Client: The target is a nucleotide pyrophosphohydrolase: MRHYGELEALVIAWAAQKGILENGTPRAQAMKTWEETDELITAIENDNREEVIDALGDILVTIIIQAEMQGLKLVDCLESAYNVIAKRTGKMVDGQFVKDK

The starting minibinder is: NLDEIMDLMIELMEKFIEAAENGDHEKVDRIIELLERIREELRERLERAKKESRGAGAAGREALEKLMKRIRIALRVVNRFLDRMFERIYNQ

Co-folded model of the target and the binder:
Amino acid sequence: MRHYGELEALVIAWAAQKGILENGTPRAQAMKTWEETDELITAIENDNREEVIDALGDILVTIIIQAEMQGLKLVDCLESAYNVIAKRTGKMVDGQFVKDK
Amino acid sequence: NLDEIMDLMIELMEKFIEAAENGDHEKVDRIIELLERIREELRERLERAKKESRGAGAAGREALEKLMKRIRIALRVVNRFLDRMFERIYNQ
Repeated sequence: MRHYGELEALVIAWAAQKGILENGTPRAQAMKTWEETDELITAIENDNREEVIDALGDILVTIIIQAEMQGLKLVDCLESAYNVIAKRTGKMVDGQFVKDK
Repeated sequence: NLDEIMDLMIELMEKFIEAAENGDHEKVDRIIELLERIREELRERLERAKKESRGAGAAGREALEKLMKRIRIALRVVNRFLDRMFERIYNQ
């Protein structure tokens, strides 16, 4: 199995080769993330393991491409988010973590 | 052309990953050399496009700017790949 960083580089190279980075827009790419998230919800509701795997991968691909369009390293975005959540408190409510105000 | 260079770049990136997983250090070294040659060719193409852009009319400048943007994207991809893979090799 390829490592995450290797797959990330291949996704970016693919997006470059297909003209997505040259011709795509950040807004259109965000709409693709929304579409793939809808597909994940459907896969979960149908208890379809193969479709869950596909939807999770597709969501991640759209986020990798978005970060590249923005001139960002995705790992920096993740680090920023982790620095916030590391200080966060809350509790589980109905299967979701609900942060304190 | 640039499309063919980018297709070859992706093929070499895939072959690099496979060779590294198999421990084929000789093949890894050859692929690194080829990717560095691609990087240098992209740099040369970018410099030629920059020079041509300075002498071009408005329509020619627009076409060359689109080409330069694509070359810069390809350079960013290969540079990041080479940097990431060197870190993996030397940090194992």

Consultant: Every structure and binding change discussed here is a computational prediction, not an observation.

Client: If a design with binder substitutions E21F and R70L were built, would it beat the starting one?

Consultant: Probably not; it is predicted to fall short. Charged residues on helices 1 and 3 turn hydrophobic, but neither design docks reliably, so contacts cannot explain the loss. The start remains the parent, the best design so far.

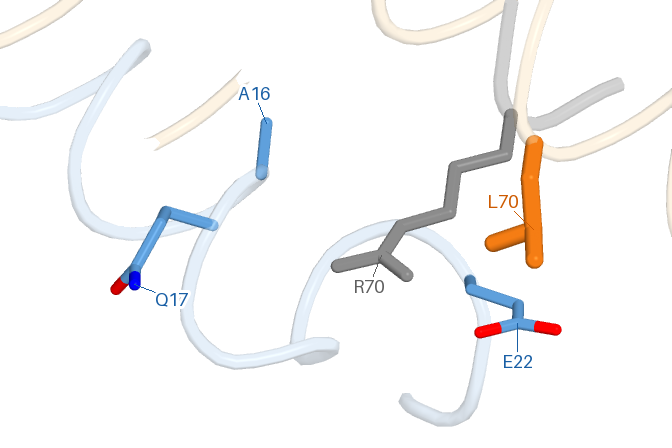
R70L is shown near target A16, Q17 and E22, with the old side chain gray, the new one orange and target residues blue. In every panel, a dashed line is a polar contact in that particular model; the discussion ignores those that don't recur across predictions.

Client: What's your best estimate: does M6E with E14N strengthen, weaken or preserve binding?

Consultant: Weakens it, by this estimate. Helix 1 trades a hydrophobic methionine for an acid and loses a charge at 14. Its placement is too uncertain to blame either.

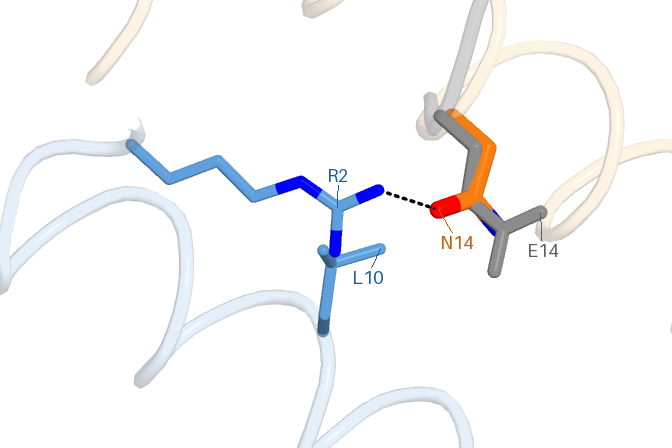
E14N is shown with target R2 and L10.

Client: With I73V and V77I, does the binder become less sticky?

Consultant: Yes, less sticky in the prediction. On helix 3, one branched side chain loses a carbon and another gains one, with no dependable interface to show why that hurts.

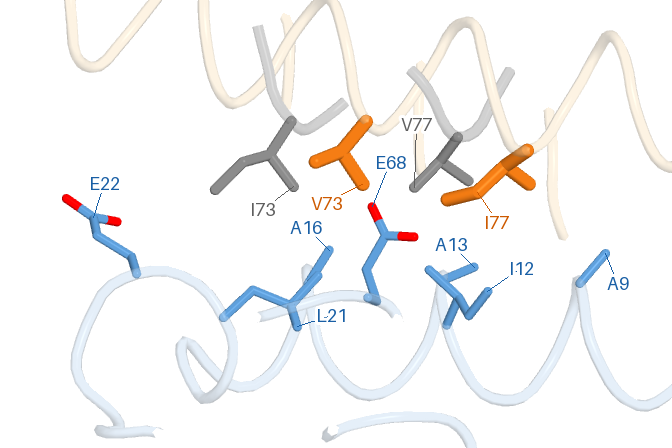
I73V and V77I are shown with target A9, I12, A13, A16, L21, E22 and E68.

Client: What are K66E and R80K likely to do to binding?

Consultant: Likely nothing. Helix 3 has its charge reversed at 66 and conserved at 80, and the predicted docking stays unsettled.

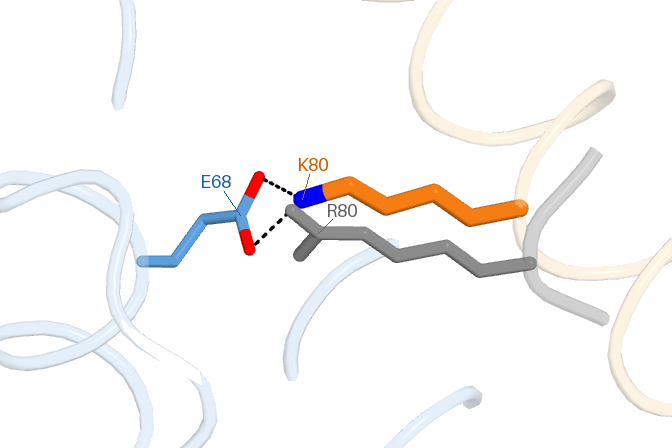
R80K is shown with target E68.

Client: Would R70N alone beat the parent?

Consultant: Probably not; it is expected to bind worse. A long, positive side chain becomes a short, neutral amide. Reach or charge may matter, though no trustworthy contacts confirm that.

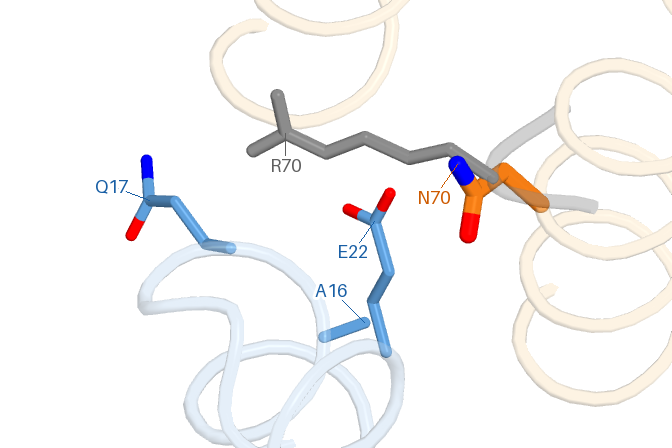
R70N is shown with target A16, Q17 and E22.

Client: Do you expect E21D with R84K to strengthen, weaken or preserve binding?

Consultant: Preserve it, by this estimate. Both side chains, on helices 1 and 3, shorten but keep their charges, and the binder still lacks a clear placement.

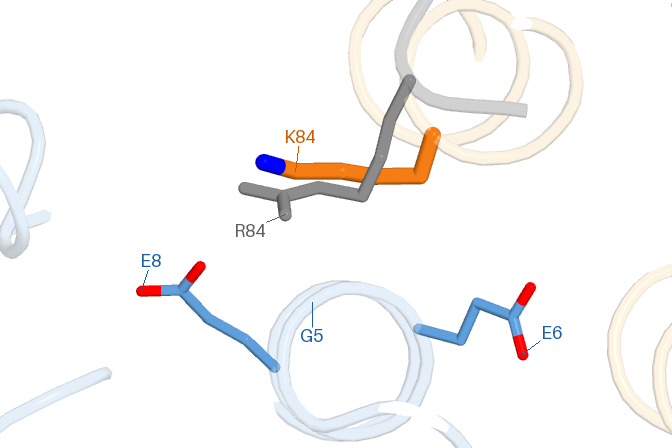
R84K is shown with target G5, E6 and E8.

Client: Do R70Y and R84Y make it less sticky?

Consultant: No, about equally sticky, as modelled. Aromatic rings with hydroxyls replace two positive charges on helix 3 without settling how it docks.

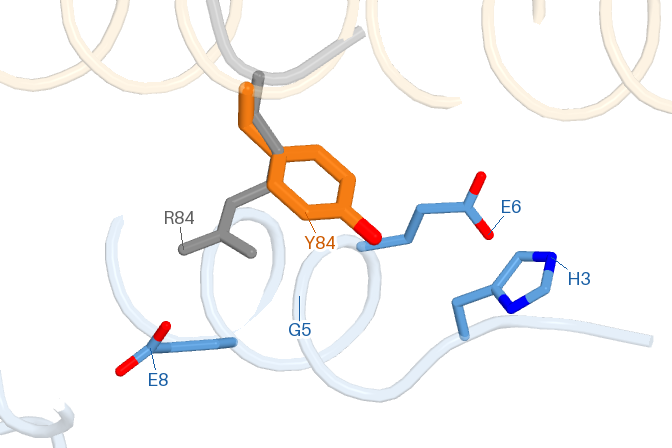
R84Y is shown with target H3, G5, E6 and E8.

Client: What's the likely effect of R80A with R88K?

Consultant: Likely none on predicted binding. Helix 3 loses a charge at 80 and keeps one at 88. The interface remains undefined, and the start is still the parent.

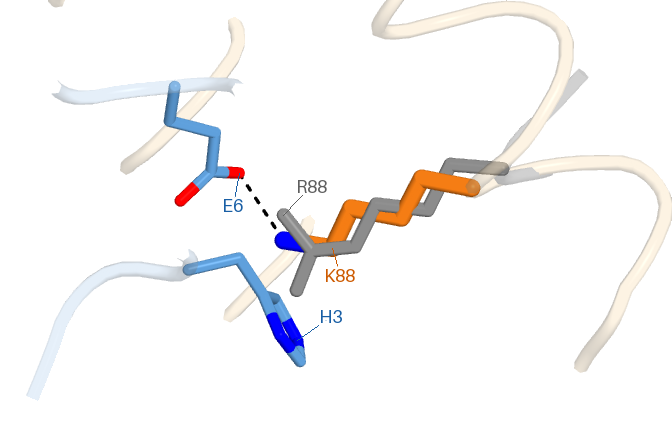
R88K is shown with target H3 and E6.

Client: If built, would E21Q with R84Q outdo the parent?

Consultant: Most likely, yes, and the predicted complex is now well defined. Binder Q21 hydrogen-bonds to the backbone of target M1, and binder Q84 to that of target G5. Neutral amides can both donate and accept hydrogen bonds, which may suit this stretch of backbone, though neither substitution can take sole credit. Both carry forward.

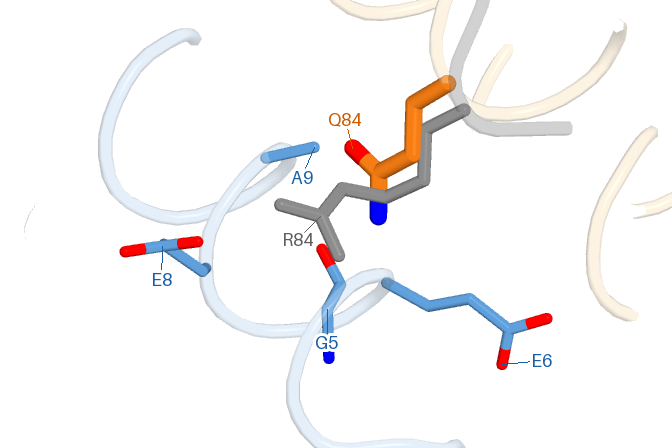
R84Q is shown with target G5, E6, E8 and A9.

Client: By your estimate, does Q21V with M85H strengthen, weaken or preserve binding?

Consultant: Weakens it greatly, by this estimate, and the docking becomes uncertain again. Valine's side chain cannot hydrogen-bond to target M1, while histidine puts a polar ring where binder M85 only grazes target E6. Either could be responsible.

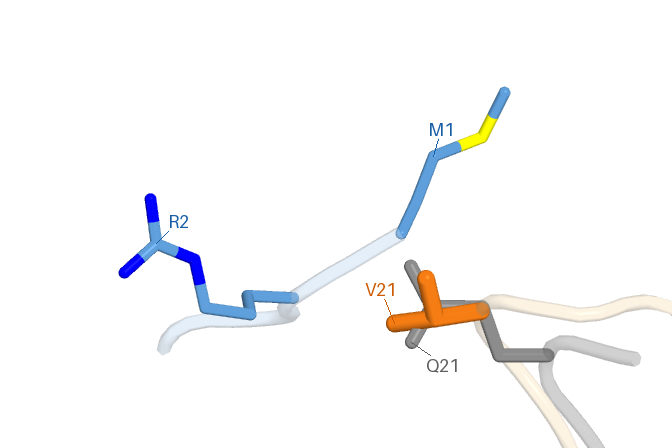
Q21V is shown with target M1 and R2.

Client: Is the binder less sticky with R70F and I73M?

Consultant: Yes, far less in the prediction, with no reliable placement left. In the parent, R70 forms a salt bridge with target E22 and a hydrogen bond to target Q17's backbone, while binder I73 nestles against target A16, L21 and E22. Phenylalanine can make neither polar link, and flexible methionine may fit less well.

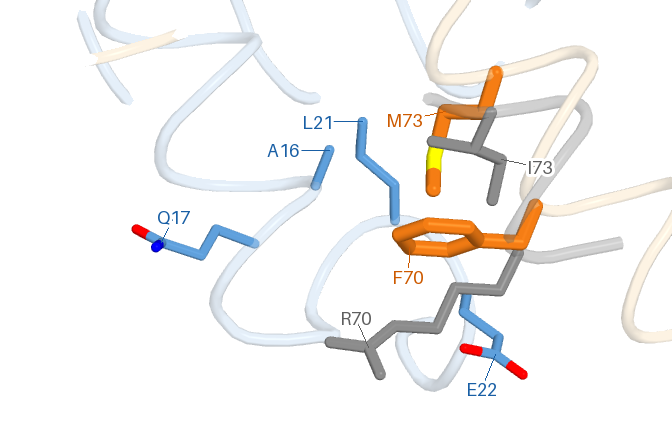
R70F and I73M are shown with target A16, Q17, L21 and E22.

Client: What are K69Y and Q84F likely to do?

Consultant: Likely nothing to predicted binding, so the parent stays. Binder Y69 still leans on target E22 but loses lysine's hydrogen bond to its backbone. Binder F84 trades the bond to target G5 for packing against H3, G5 and E6. Binder V77 and M85 gain contact with target I12 and E6 respectively, while binder I73 loses target A16 and E22. Gains and losses plausibly cancel.

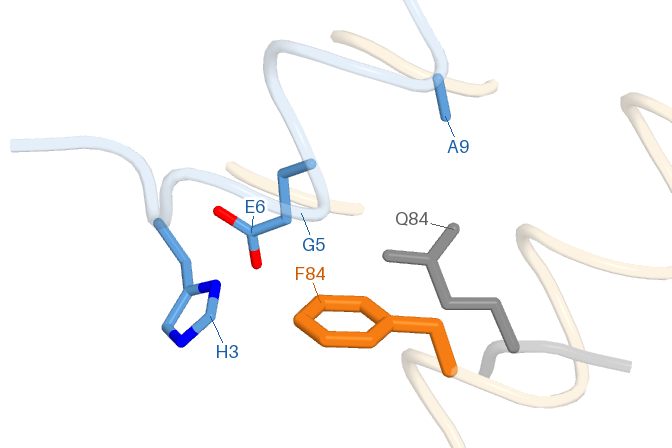
Q84F is shown with target H3, G5, E6 and A9.

Client: Would an F81L design bind better than the parent?

Consultant: Most likely, yes, by a large predicted margin. Both side chains rest against target A9 from helix 3, so the contact changes lie elsewhere. Binder Q84 gains packing and a backbone hydrogen bond with target E6, binder M13 shifts from target A9 and A13 to E6, and binder E14 leaves target L10. The smaller leucine may let the helices seat better. It carries forward.

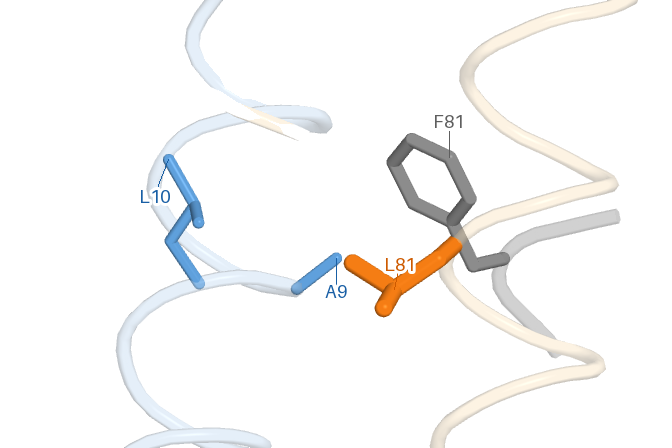
F81L is shown with target A9 and L10.

Client: Would you estimate that M9Q with Q21N strengthens, weakens or preserves binding?

Consultant: Strengthens it, by this estimate. In this parent, Q21 only brushes target M1 and R2, whereas the shorter asparagine hydrogen-bonds to M1's backbone. Position 9, also on helix 1, has no lasting target contact either way. The bond is a plausible cause, but the substitutions are not separated. Both join the parent.

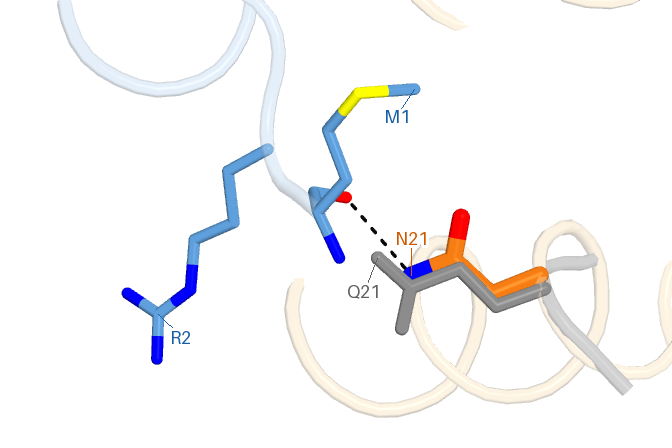
Q21N is shown with target M1 and R2.

Client: Does K27R make the binder less sticky?

Consultant: No, about equally sticky, as computed. This helix 2 position stays positive, and neither residue steadily touches the target. The parent keeps lysine.

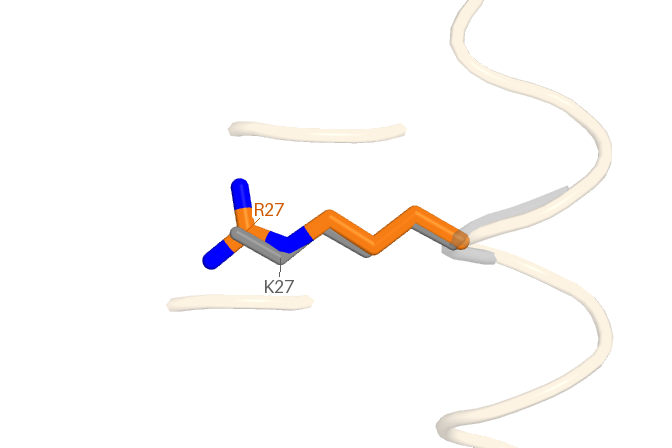
K27R is shown with no target residue close enough to draw.

Client: What is K69Y with Q84H likely to do to binding?

Consultant: Likely diminish it sharply, the prediction says. Binder Y69 again keeps its packing against target E22 but loses the backbone bond. Binder H84 touches target G5 but gives up glutamine's packing and hydrogen bond with target E6, while binder E14 regains target L10. K69Y is tolerated alongside Q84F, which casts suspicion on histidine, although the parents differ.

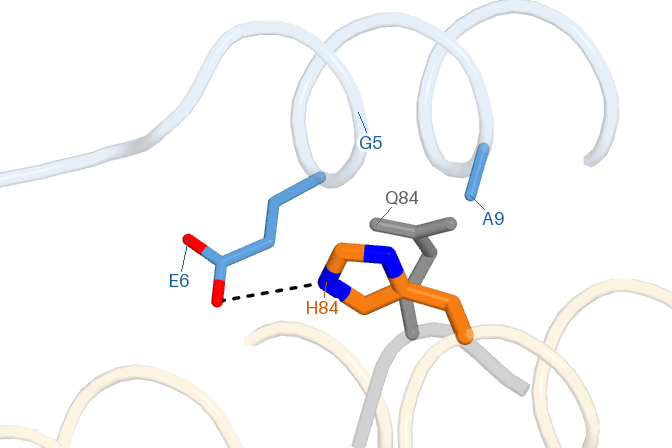
Q84H is shown with target G5, E6 and A9.

Client: Assuming I73V with L81I were built, would it beat the parent?

Consultant: Probably not; it is predicted to fall short. The shorter V73 keeps target A16 and L21 but loses E22. Binder I81 leaves target A9 and only skims A13, perhaps because isoleucine branches closer to the backbone. Shape seems to matter as well as hydrophobicity.

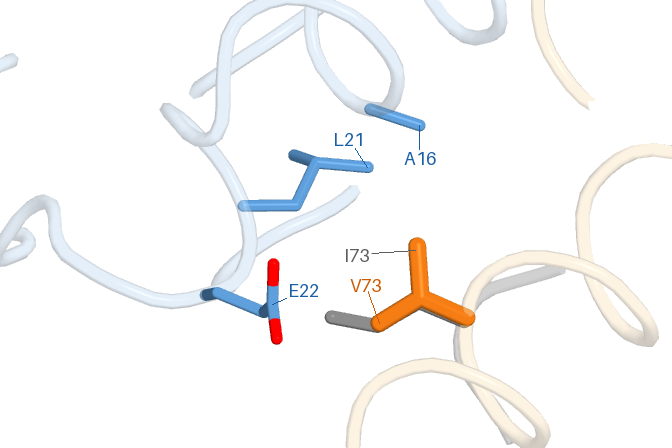
I73V is shown with target A16, L21 and E22.

Client: What's your estimate for D7G with R70Q: stronger, weaker or preserved binding?

Consultant: Preserved, by this estimate, and neither is kept. Glycine on helix 1 loses aspartate's hydrogen bond and most of its contact with target Q17. Binder Q70 replaces the salt bridge to target E22 with a hydrogen bond and retains its packing, which may suffice. The contacts don't explain why the loss at 7 is tolerated.

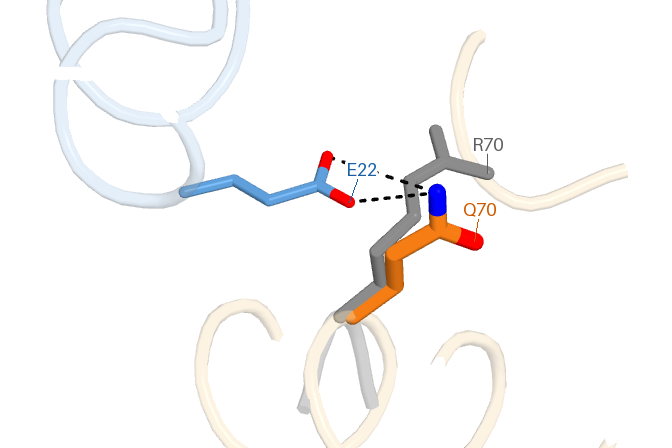
R70Q is shown with target E22.

Client: With S53H and D83E, does it become less sticky?

Consultant: No, about equally sticky in the prediction, so the parent stands. Position 53 on helix 2 has no steady partner on the target before or after. On helix 3, the longer E83 gains a salt bridge to target K73, perhaps worth little because water competes for both charges.

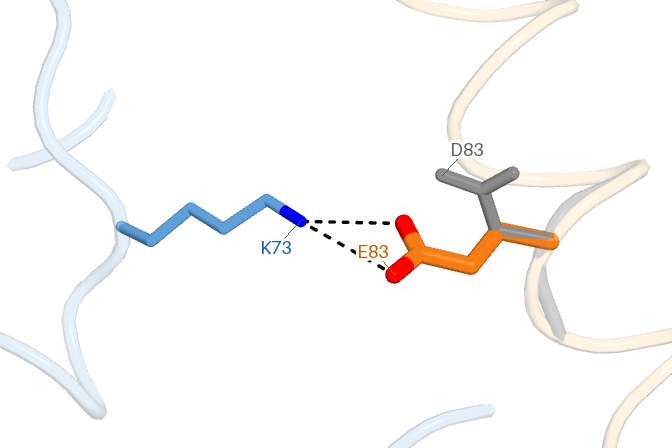
D83E is shown with target K73.

Client: Which design is best overall?

Consultant: The one carrying M9Q, E21N, F81L and R84Q, predicted to bind far better than the start: NLDEIMDLQIELMEKFIEAANNGDHEKVDRIIELLERIREELRERLERAKKESRGAGAAGREALEKLMKRIRIALRVVNRLLDQMFERIYNQ

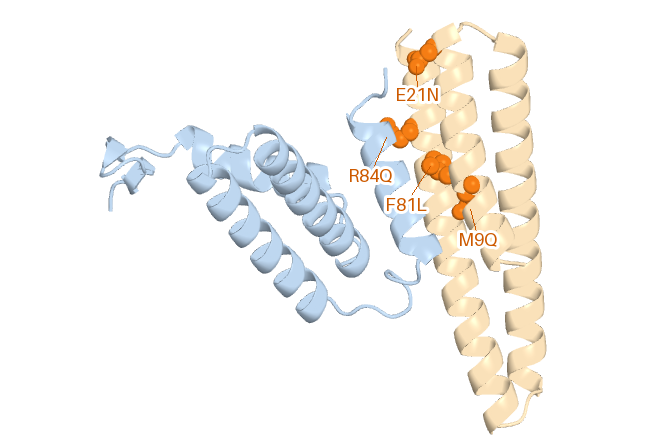
The final complex is shown with the target pale blue, the binder pale orange and side chains that differ from the start as orange spheres.

Client: What does this target want from a binder?

Consultant: The predictions favor a hydrophobic face on binder helices 1 and 3. Binder M6, I10, M13 and I17 lie along the target from Q17 back to R2, while binder I73, V77 and L81 cover target A9, I12, A13, A16 and L21. Leucine at 81 is the clearest single gain.

Around that face, they favor neutral amides at binder 21 and 84, bonding to the backbone of target M1 and E6. Positive side chains meet the target's acids: binder K69 and R70 at E22, R76 and R80 at E68, and R88 at E6. Not every polar link looks essential, since D7G with R70Q is tolerated, and an extra salt bridge from 83 brings no evident gain.

They argue against phenylalanine at 81 and, on the starting design, asparagine at 70. With less certainty, because the substitutions come paired, they also disfavor hydrophobic residues at 21, valine or methionine at 73, isoleucine at 81 and histidine at 84.